# Substitutions in a nanobody against a BLUF domain-containing protein

The target was a BLUF domain-containing protein from Pseudomonadota.

Target sequence: MNLSPALYEVLYVSTIAPEQPLSVVAEIAGSARQVNVELDVTGLLIFDGQRFCQQLEGPQKAVLKLIERIRNDPRHINIEVLHHGPLAGRRFQHFSLAFSTVEDVEALARMELLDGEAAIAAFEAVRGELVL

Starting nanobody, numbered sequentially: QVQLQESGGGLVQPGGSLRLSCAASGFTFSQHQLSWVRQAPGEGREWVSSISSSGSATYYADSVKGRFTIARDNVKNTLYLLMDSLKSDDTAVYYCAKRASRIILGGSNHYWGQGTQVTVSS

Structure prediction before any mutation:
Amino acid sequence: MNLSPALYEVLYVSTIAPEQPLSVVAEIAGSARQVNVELDVTGLLIFDGQRFCQQLEGPQKAVLKLIERIRNDPRHINIEVLHHGPLAGRRFQHFSLAFSTVEDVEALARMELLDGEAAIAAFEAVRGELVL
Amino acid sequence: QVQLQESGGGLVQPGGSLRLSCAASGFTFSQHQLSWVRQAPGEGREWVSSISSSGSATYYADSVKGRFTIARDNVKNTLYLLMDSLKSDDTAVYYCAKRASRIILGGSNHYWGQGTQVTVSS
């Protein structure tokens, strides 16, 4: 019997706060991996030199609690939640957090203007181009 | 409390022009992206155009590209949609929209105004 726990996801974009050193990105990824293991959360964090994009997935209560912590993190600004909703199965089964950088700054800028299914489709297109 | 109020709709003939406005309050207008969305009778809402917080980046649905112009005035806290070369397919209620900052289960991801009716008919 293949029962999965009820899953929820959130997709957001944001901008690294002014005057933050780029080394903060590695600190965020490292600490997020540990928190994600504790909360049974998986996902992908993308950084393009200016913008973050992150997809979080896991138990609904954990995901919602985590996005509130992320919204209040002063290391980024202009946080926009592009999509949230139930998820039939995890997109990332082998990592507590996949992390990647991208050189195409326009991809996340365009994604920031999308919502719902369009935002998820753009996210999946960017994910498909990554070597994780 | 976020408030959005659209105005400027009306009845026009094909090829005509209208300028829609959306007066906004209850949030720091200049810090948020804003959008226009429309809904024709019996259909779902269709995204029309978006503009970045500064106004420097604008985006348009293919169906309106080249005919509509989105703009904002961050001093007057007002969003605009300049519509030219209107077609019968543009007939709809037009809403301005701001993305909600908090996730509310079962709730909308956006704040909407009451809408303004645009009717294009010969």

All structures and changes in binding described here were computed predictions, and none was checked by experiment.

## R99K and N109H

In the starting parent, binder R99 in CDR3 formed salt bridges with target E80 and D115 and hydrogen bonds to the backbone of E112 and L114. Binder N109 hydrogen-bonded to target H84. With both substitutions, the variant ranked far worse and could not be placed reliably. Lysine keeps the charge but lacks arginine's branched array of donors, although either change could have been responsible.

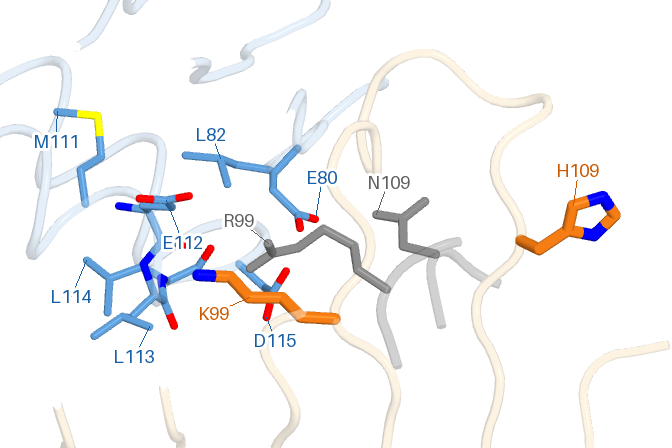
R99K and N109H laid onto the parent's pose near target E80, E112 and D115, with old side chains gray, new ones orange and target residues blue. The close-ups each come from a single predicted structure, whose polar contacts are dashed; the text follows the consensus of the predictions, so the two can differ.

## I103S and N109L

Binder I103 in CDR3 lay against target V10, L64, I67, V81 and H84, and N109 also touched that histidine. The modelled interface deteriorated sharply, leaving no dependable pose. A small, polar serine probably suited this largely hydrophobic patch poorly, while leucine's side chain could not make a hydrogen bond. The two effects were not separated.

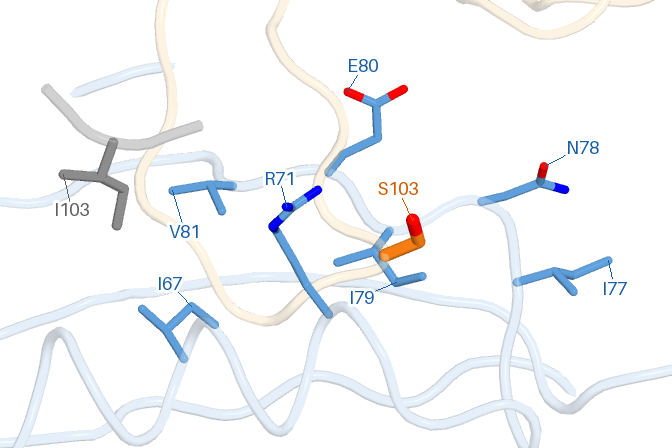
I103S laid onto the parent's pose near target I67, I79 and V81.

## Q33R and N109H

This variant replaced binder Q33, a CDR1 residue resting on target L113, together with N109, the partner of target H84. It ranked far worse, and its binding mode was uncertain. The variants so far had all lost N109, suggesting that the asparagine mattered without isolating its role.

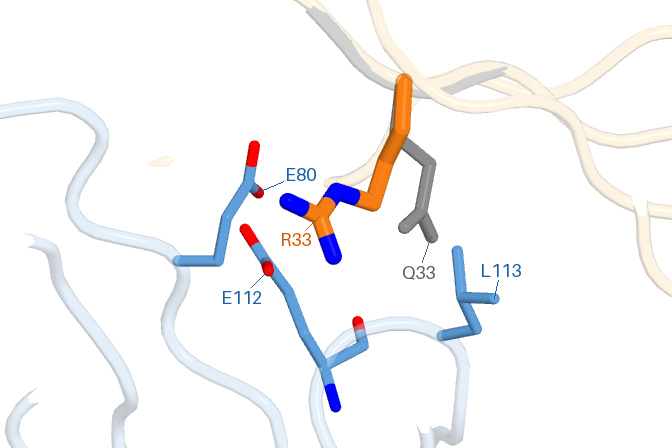
Q33R laid onto the parent's pose near target E80, E112 and L113.

## A57Y

Binder A57 in CDR2 had no consistent contact with the target. With tyrosine there, the modelled interface improved greatly, and the variant became the parent.

Y57 hydrogen-bonded to target E106 and lay against E106, A109, R110 and L113. Its ring probably reached a helical surface that alanine was too short to cover. Elsewhere, binder Q31 met target N78, binder H32 hydrogen-bonded to target E80, and the backbone of binder S53 bonded to target E112.

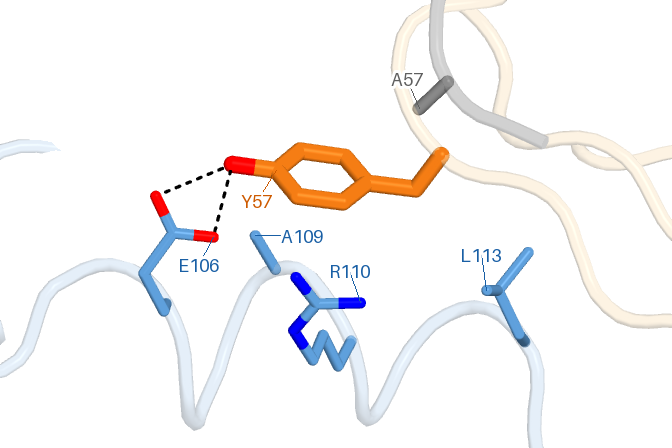
A57Y beside target E106, A109, R110 and L113.

## R99N

Binder R99 still linked target E80 and D115 with the backbone of E112 and L114. Asparagine ranked far worse and yielded no trustworthy complex. This single substitution showed the arginine's importance in the model: a short, neutral amide presumably could neither span the site nor complement its acids.

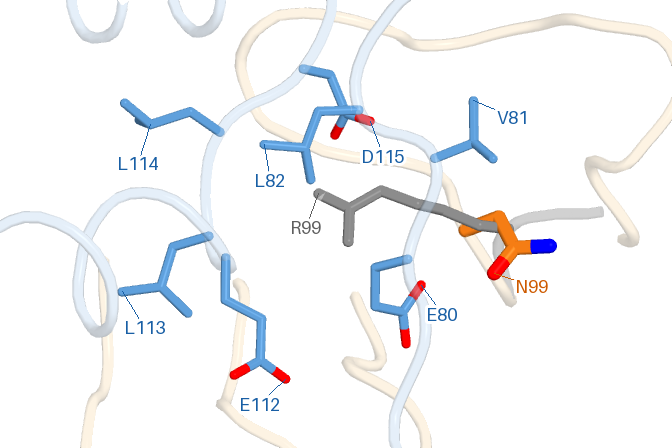
R99N laid onto the parent's pose near target E80, E112, L114 and D115.

## R102P

Binder R102 in CDR3 made a salt bridge with target E68, despite lying near the positive target R71. Proline made the modelled interface deteriorate severely, and no reliable pose emerged. Removing the charge, constraining the loop's backbone, or both could explain the result.

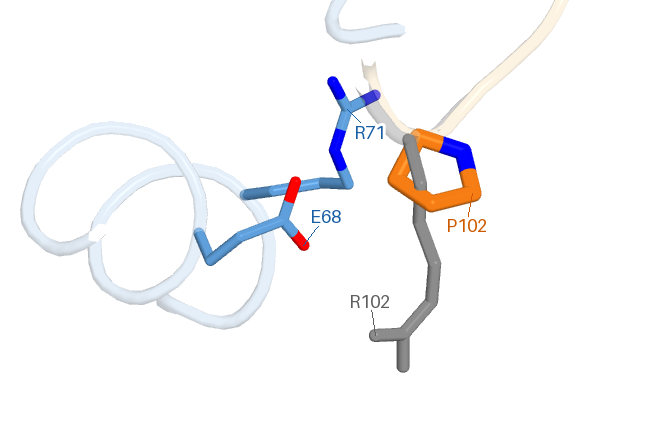
R102P near target E68 and R71.

## Q31S and Y57A

Binder Q31 in CDR1 leaned on target N78, while binder Y57 covered the target helix around E106 and A109. Shortening both gave a variant that ranked far worse, with no well-defined placement. Losing tyrosine was a plausible cause, given its earlier benefit, but Q31S may have contributed.

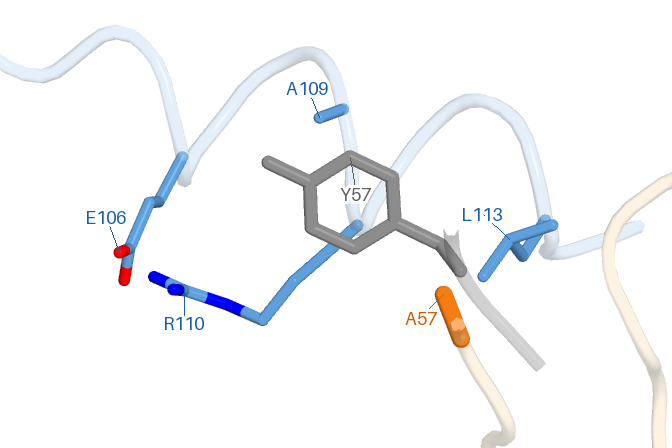
Y57A beside target E106, A109, R110 and L113.

## S50R

Binder S50 in CDR2 only grazed target L113. The arginine variant ranked better and became the parent, retaining Y57. R50 lay along target L113, hydrogen-bonded to its backbone and formed a salt bridge with target D115. Arginine apparently suited this mixed surface, offering a long stem to the leucine and a positive tip to the acid.

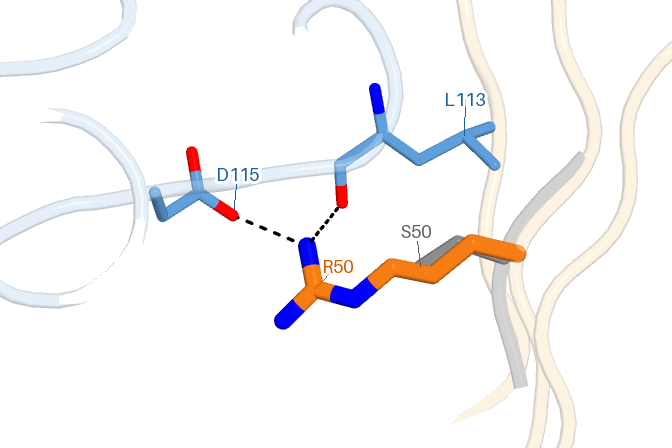
S50R beside target L113 and D115.

## S52N

Binder S52 in CDR2 made only glancing contact with target E112 and L113. With asparagine, the modelled interface deteriorated. N52 itself remained peripheral, but binder S53 traded its hydrogen bonds with target E112 for bonding to N78, and binder Q33 lost its packing against target E112. The larger side chain may have displaced its neighbours without adding a useful contact of its own.

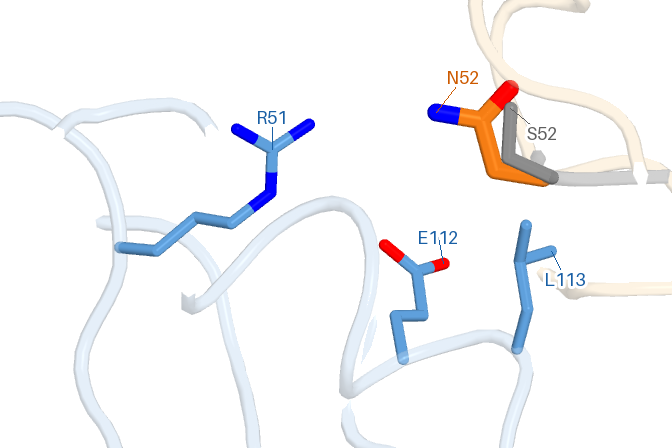
S52N near target R51, E112 and L113.

## H32V and S53G

Binder H32 in CDR1 hydrogen-bonded to target E80, and binder S53 in CDR2 to target E112. The double substitution ranked far worse. V32 rested on E80 without bonding, G53 hardly reached E112, and binder Q33 no longer packed against E112. Removing polar groups beside these target acids was probably costly, though neither substitution could be blamed alone.

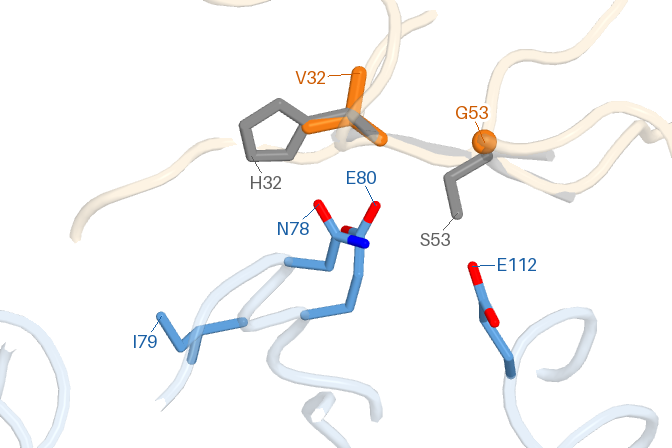
H32V and S53G near target N78, E80 and E112.

## L105G

Binder L105 in CDR3 nestled against target Y8 and L64. The modelled interface deteriorated markedly with glycine. G105 only brushed target Y8 and H84, and binder N109 lost its hydrogen bond to that histidine. Leucine likely supplied hydrophobic contact while also helping to position the loop.

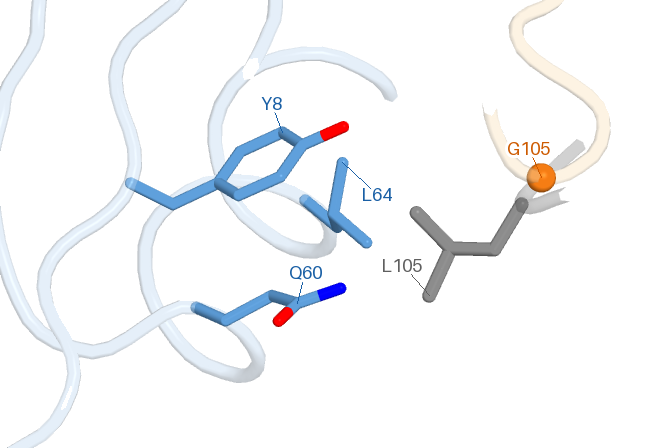
L105G near target Y8, Q60 and L64.

## S30D

Binder S30 in CDR1 sat just within reach of target N78. Aspartate ranked about the same, so the parent was kept. D30 was equally marginal, suggesting that the added charge remained mostly in solvent.

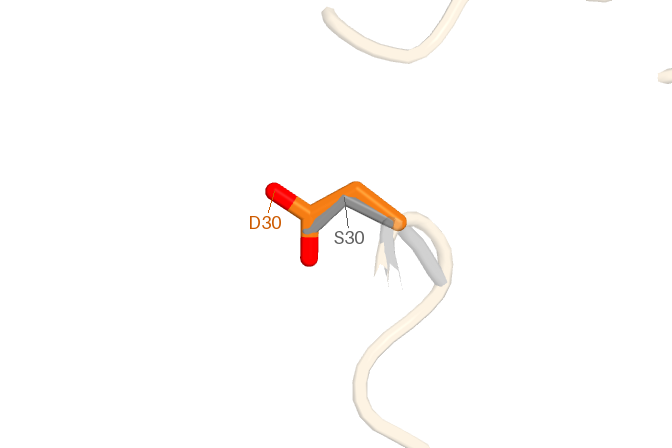
S30D, with no target residue close enough to be drawn.

## T58P

Binder T58 in CDR2 had little contact beyond a light touch on target L113. The proline variant ranked far worse. That touch persisted, but target E112 lost its hydrogen bonds with binder S53 and its packing with binder Q33. Proline restricts the backbone and removes an amide hydrogen, so it may have distorted CDR2 even from a peripheral position.

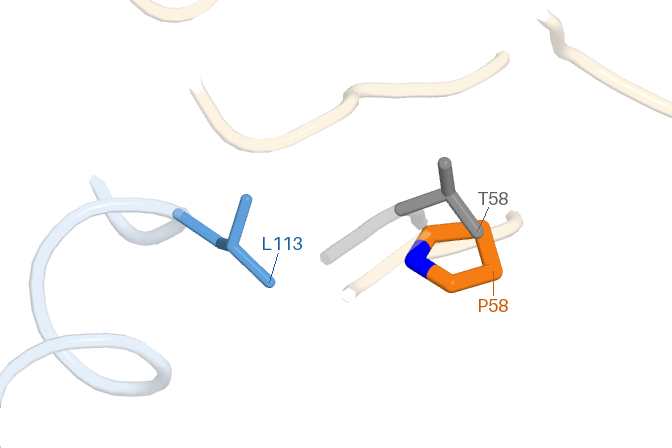
T58P near target L113.

## S53R

Binder S53 hydrogen-bonded to target E112 through both backbone and side chain. When it became arginine, the modelled interface deteriorated.

R53 formed salt bridges with target E80 and E112 and lay against N78, while binder H110 gained contact with target D115. However, binder Q31 lost its packing on target N78, and binder Q33 lost its backbone bond to target E80 and its packing on E112. The new salt bridges apparently did not repay the disturbance to CDR1.

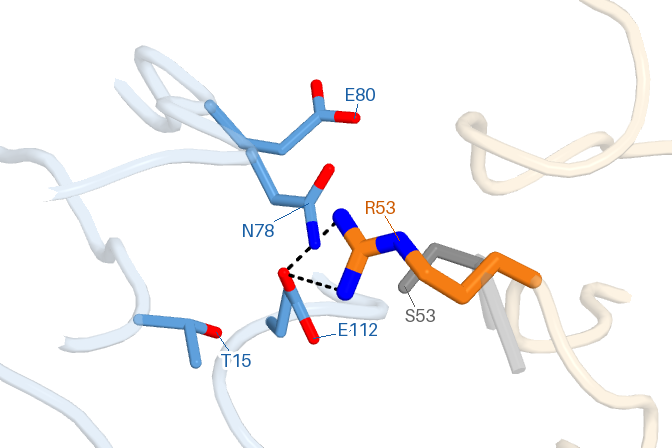
S53R among target N78, E80 and E112.

## Q33V and S108P

Binder Q33 rested on target E112 and L113 and bonded through its backbone to E80, whereas binder S108 in CDR3 had no stable target contact. This variant ranked better and became the parent.

V33 kept those contacts and added packing against target E80, while P108 still made no lasting contact. Binder S53 switched its hydrogen bonding from target E112 to N78, and binder H32 lost its bond to target E80, so those earlier bonds were not indispensable. Valine may have fitted more snugly, or proline may have steadied CDR3, but their contributions were not separated.

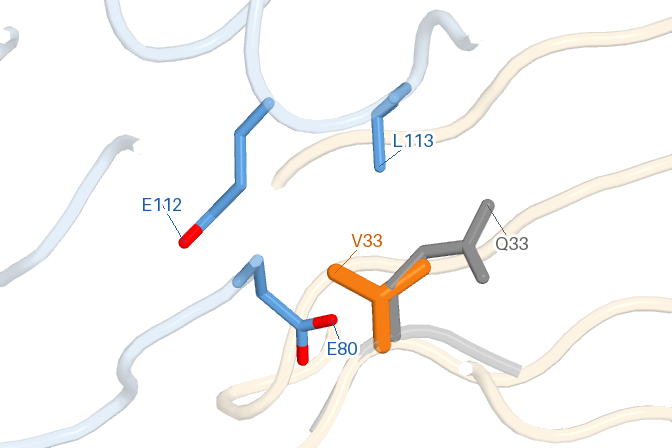
Q33V beside target E80, E112 and L113.

## S52D

Binder S52 still skimmed target E112 and L113. Aspartate left the ranking essentially unchanged and was not carried forward. D52 formed a salt bridge with target R51 but approached the negative target E112. That bridge, unavailable to the earlier asparagine, may have offset the repulsion and added bulk.

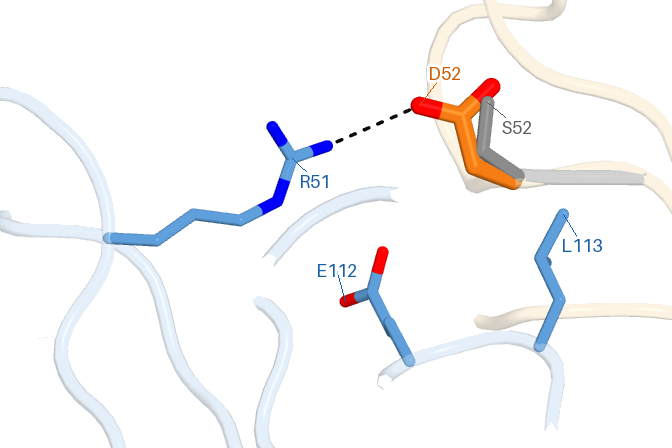
S52D near target R51, E112 and L113.

## V33N

Binder V33 sat against target E80, E112 and L113. With asparagine the variant ranked worse, and valine stayed. N33 kept the backbone bond to target E80 but exchanged packing on E112 for a hydrogen bond to its backbone. Compact nonpolar contact seemed more valuable here, perhaps because burying an amide costs its interactions with water.

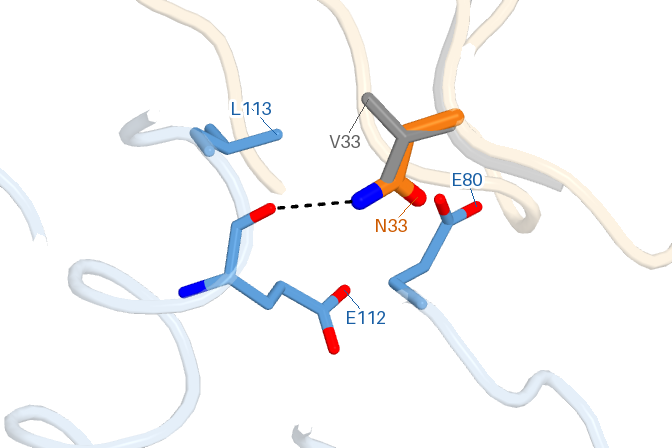
V33N beside target E80, E112 and L113.

## The final design and what the target favors

The best design carried Q33V, S50R, A57Y and S108P. It ranked far better than the start, and its interface was predicted with confidence.

Final sequence: QVQLQESGGGLVQPGGSLRLSCAASGFTFSQHVLSWVRQAPGEGREWVSRISSSGSYTYYADSVKGRFTIARDNVKNTLYLLMDSLKSDDTAVYYCAKRASRIILGGPNHYWGQGTQVTVSS

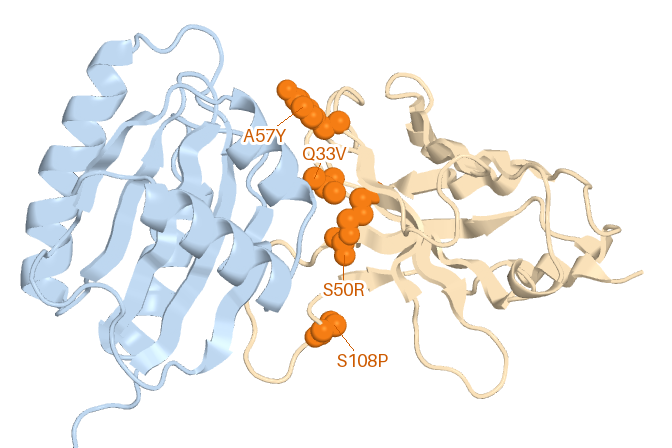
The final complex, with the target pale blue, the binder pale orange and side chains that differ from the start as orange spheres.

The predictions favored arginines at binder positions 99 and 50, facing the acidic region around target D115 and its neighbouring backbone, and at 102, beside target E68. They favored hydrophobic side chains around target L64: leucine at binder 105 and, on less direct evidence, isoleucine at 103. Tyrosine at binder 57 suited the target helix bearing E106, and valine was preferred to asparagine at 33. Binder N109 appeared worth keeping for its bond to target H84, although it was never changed alone.

The predictions disfavored shortening these anchors, placing proline at binder 58 or 102, and crowding CDR2 with asparagine at 52 or arginine at 53. A new salt bridge or hydrogen bond was not enough by itself, and had to be weighed against nearby charges and the contacts it displaced.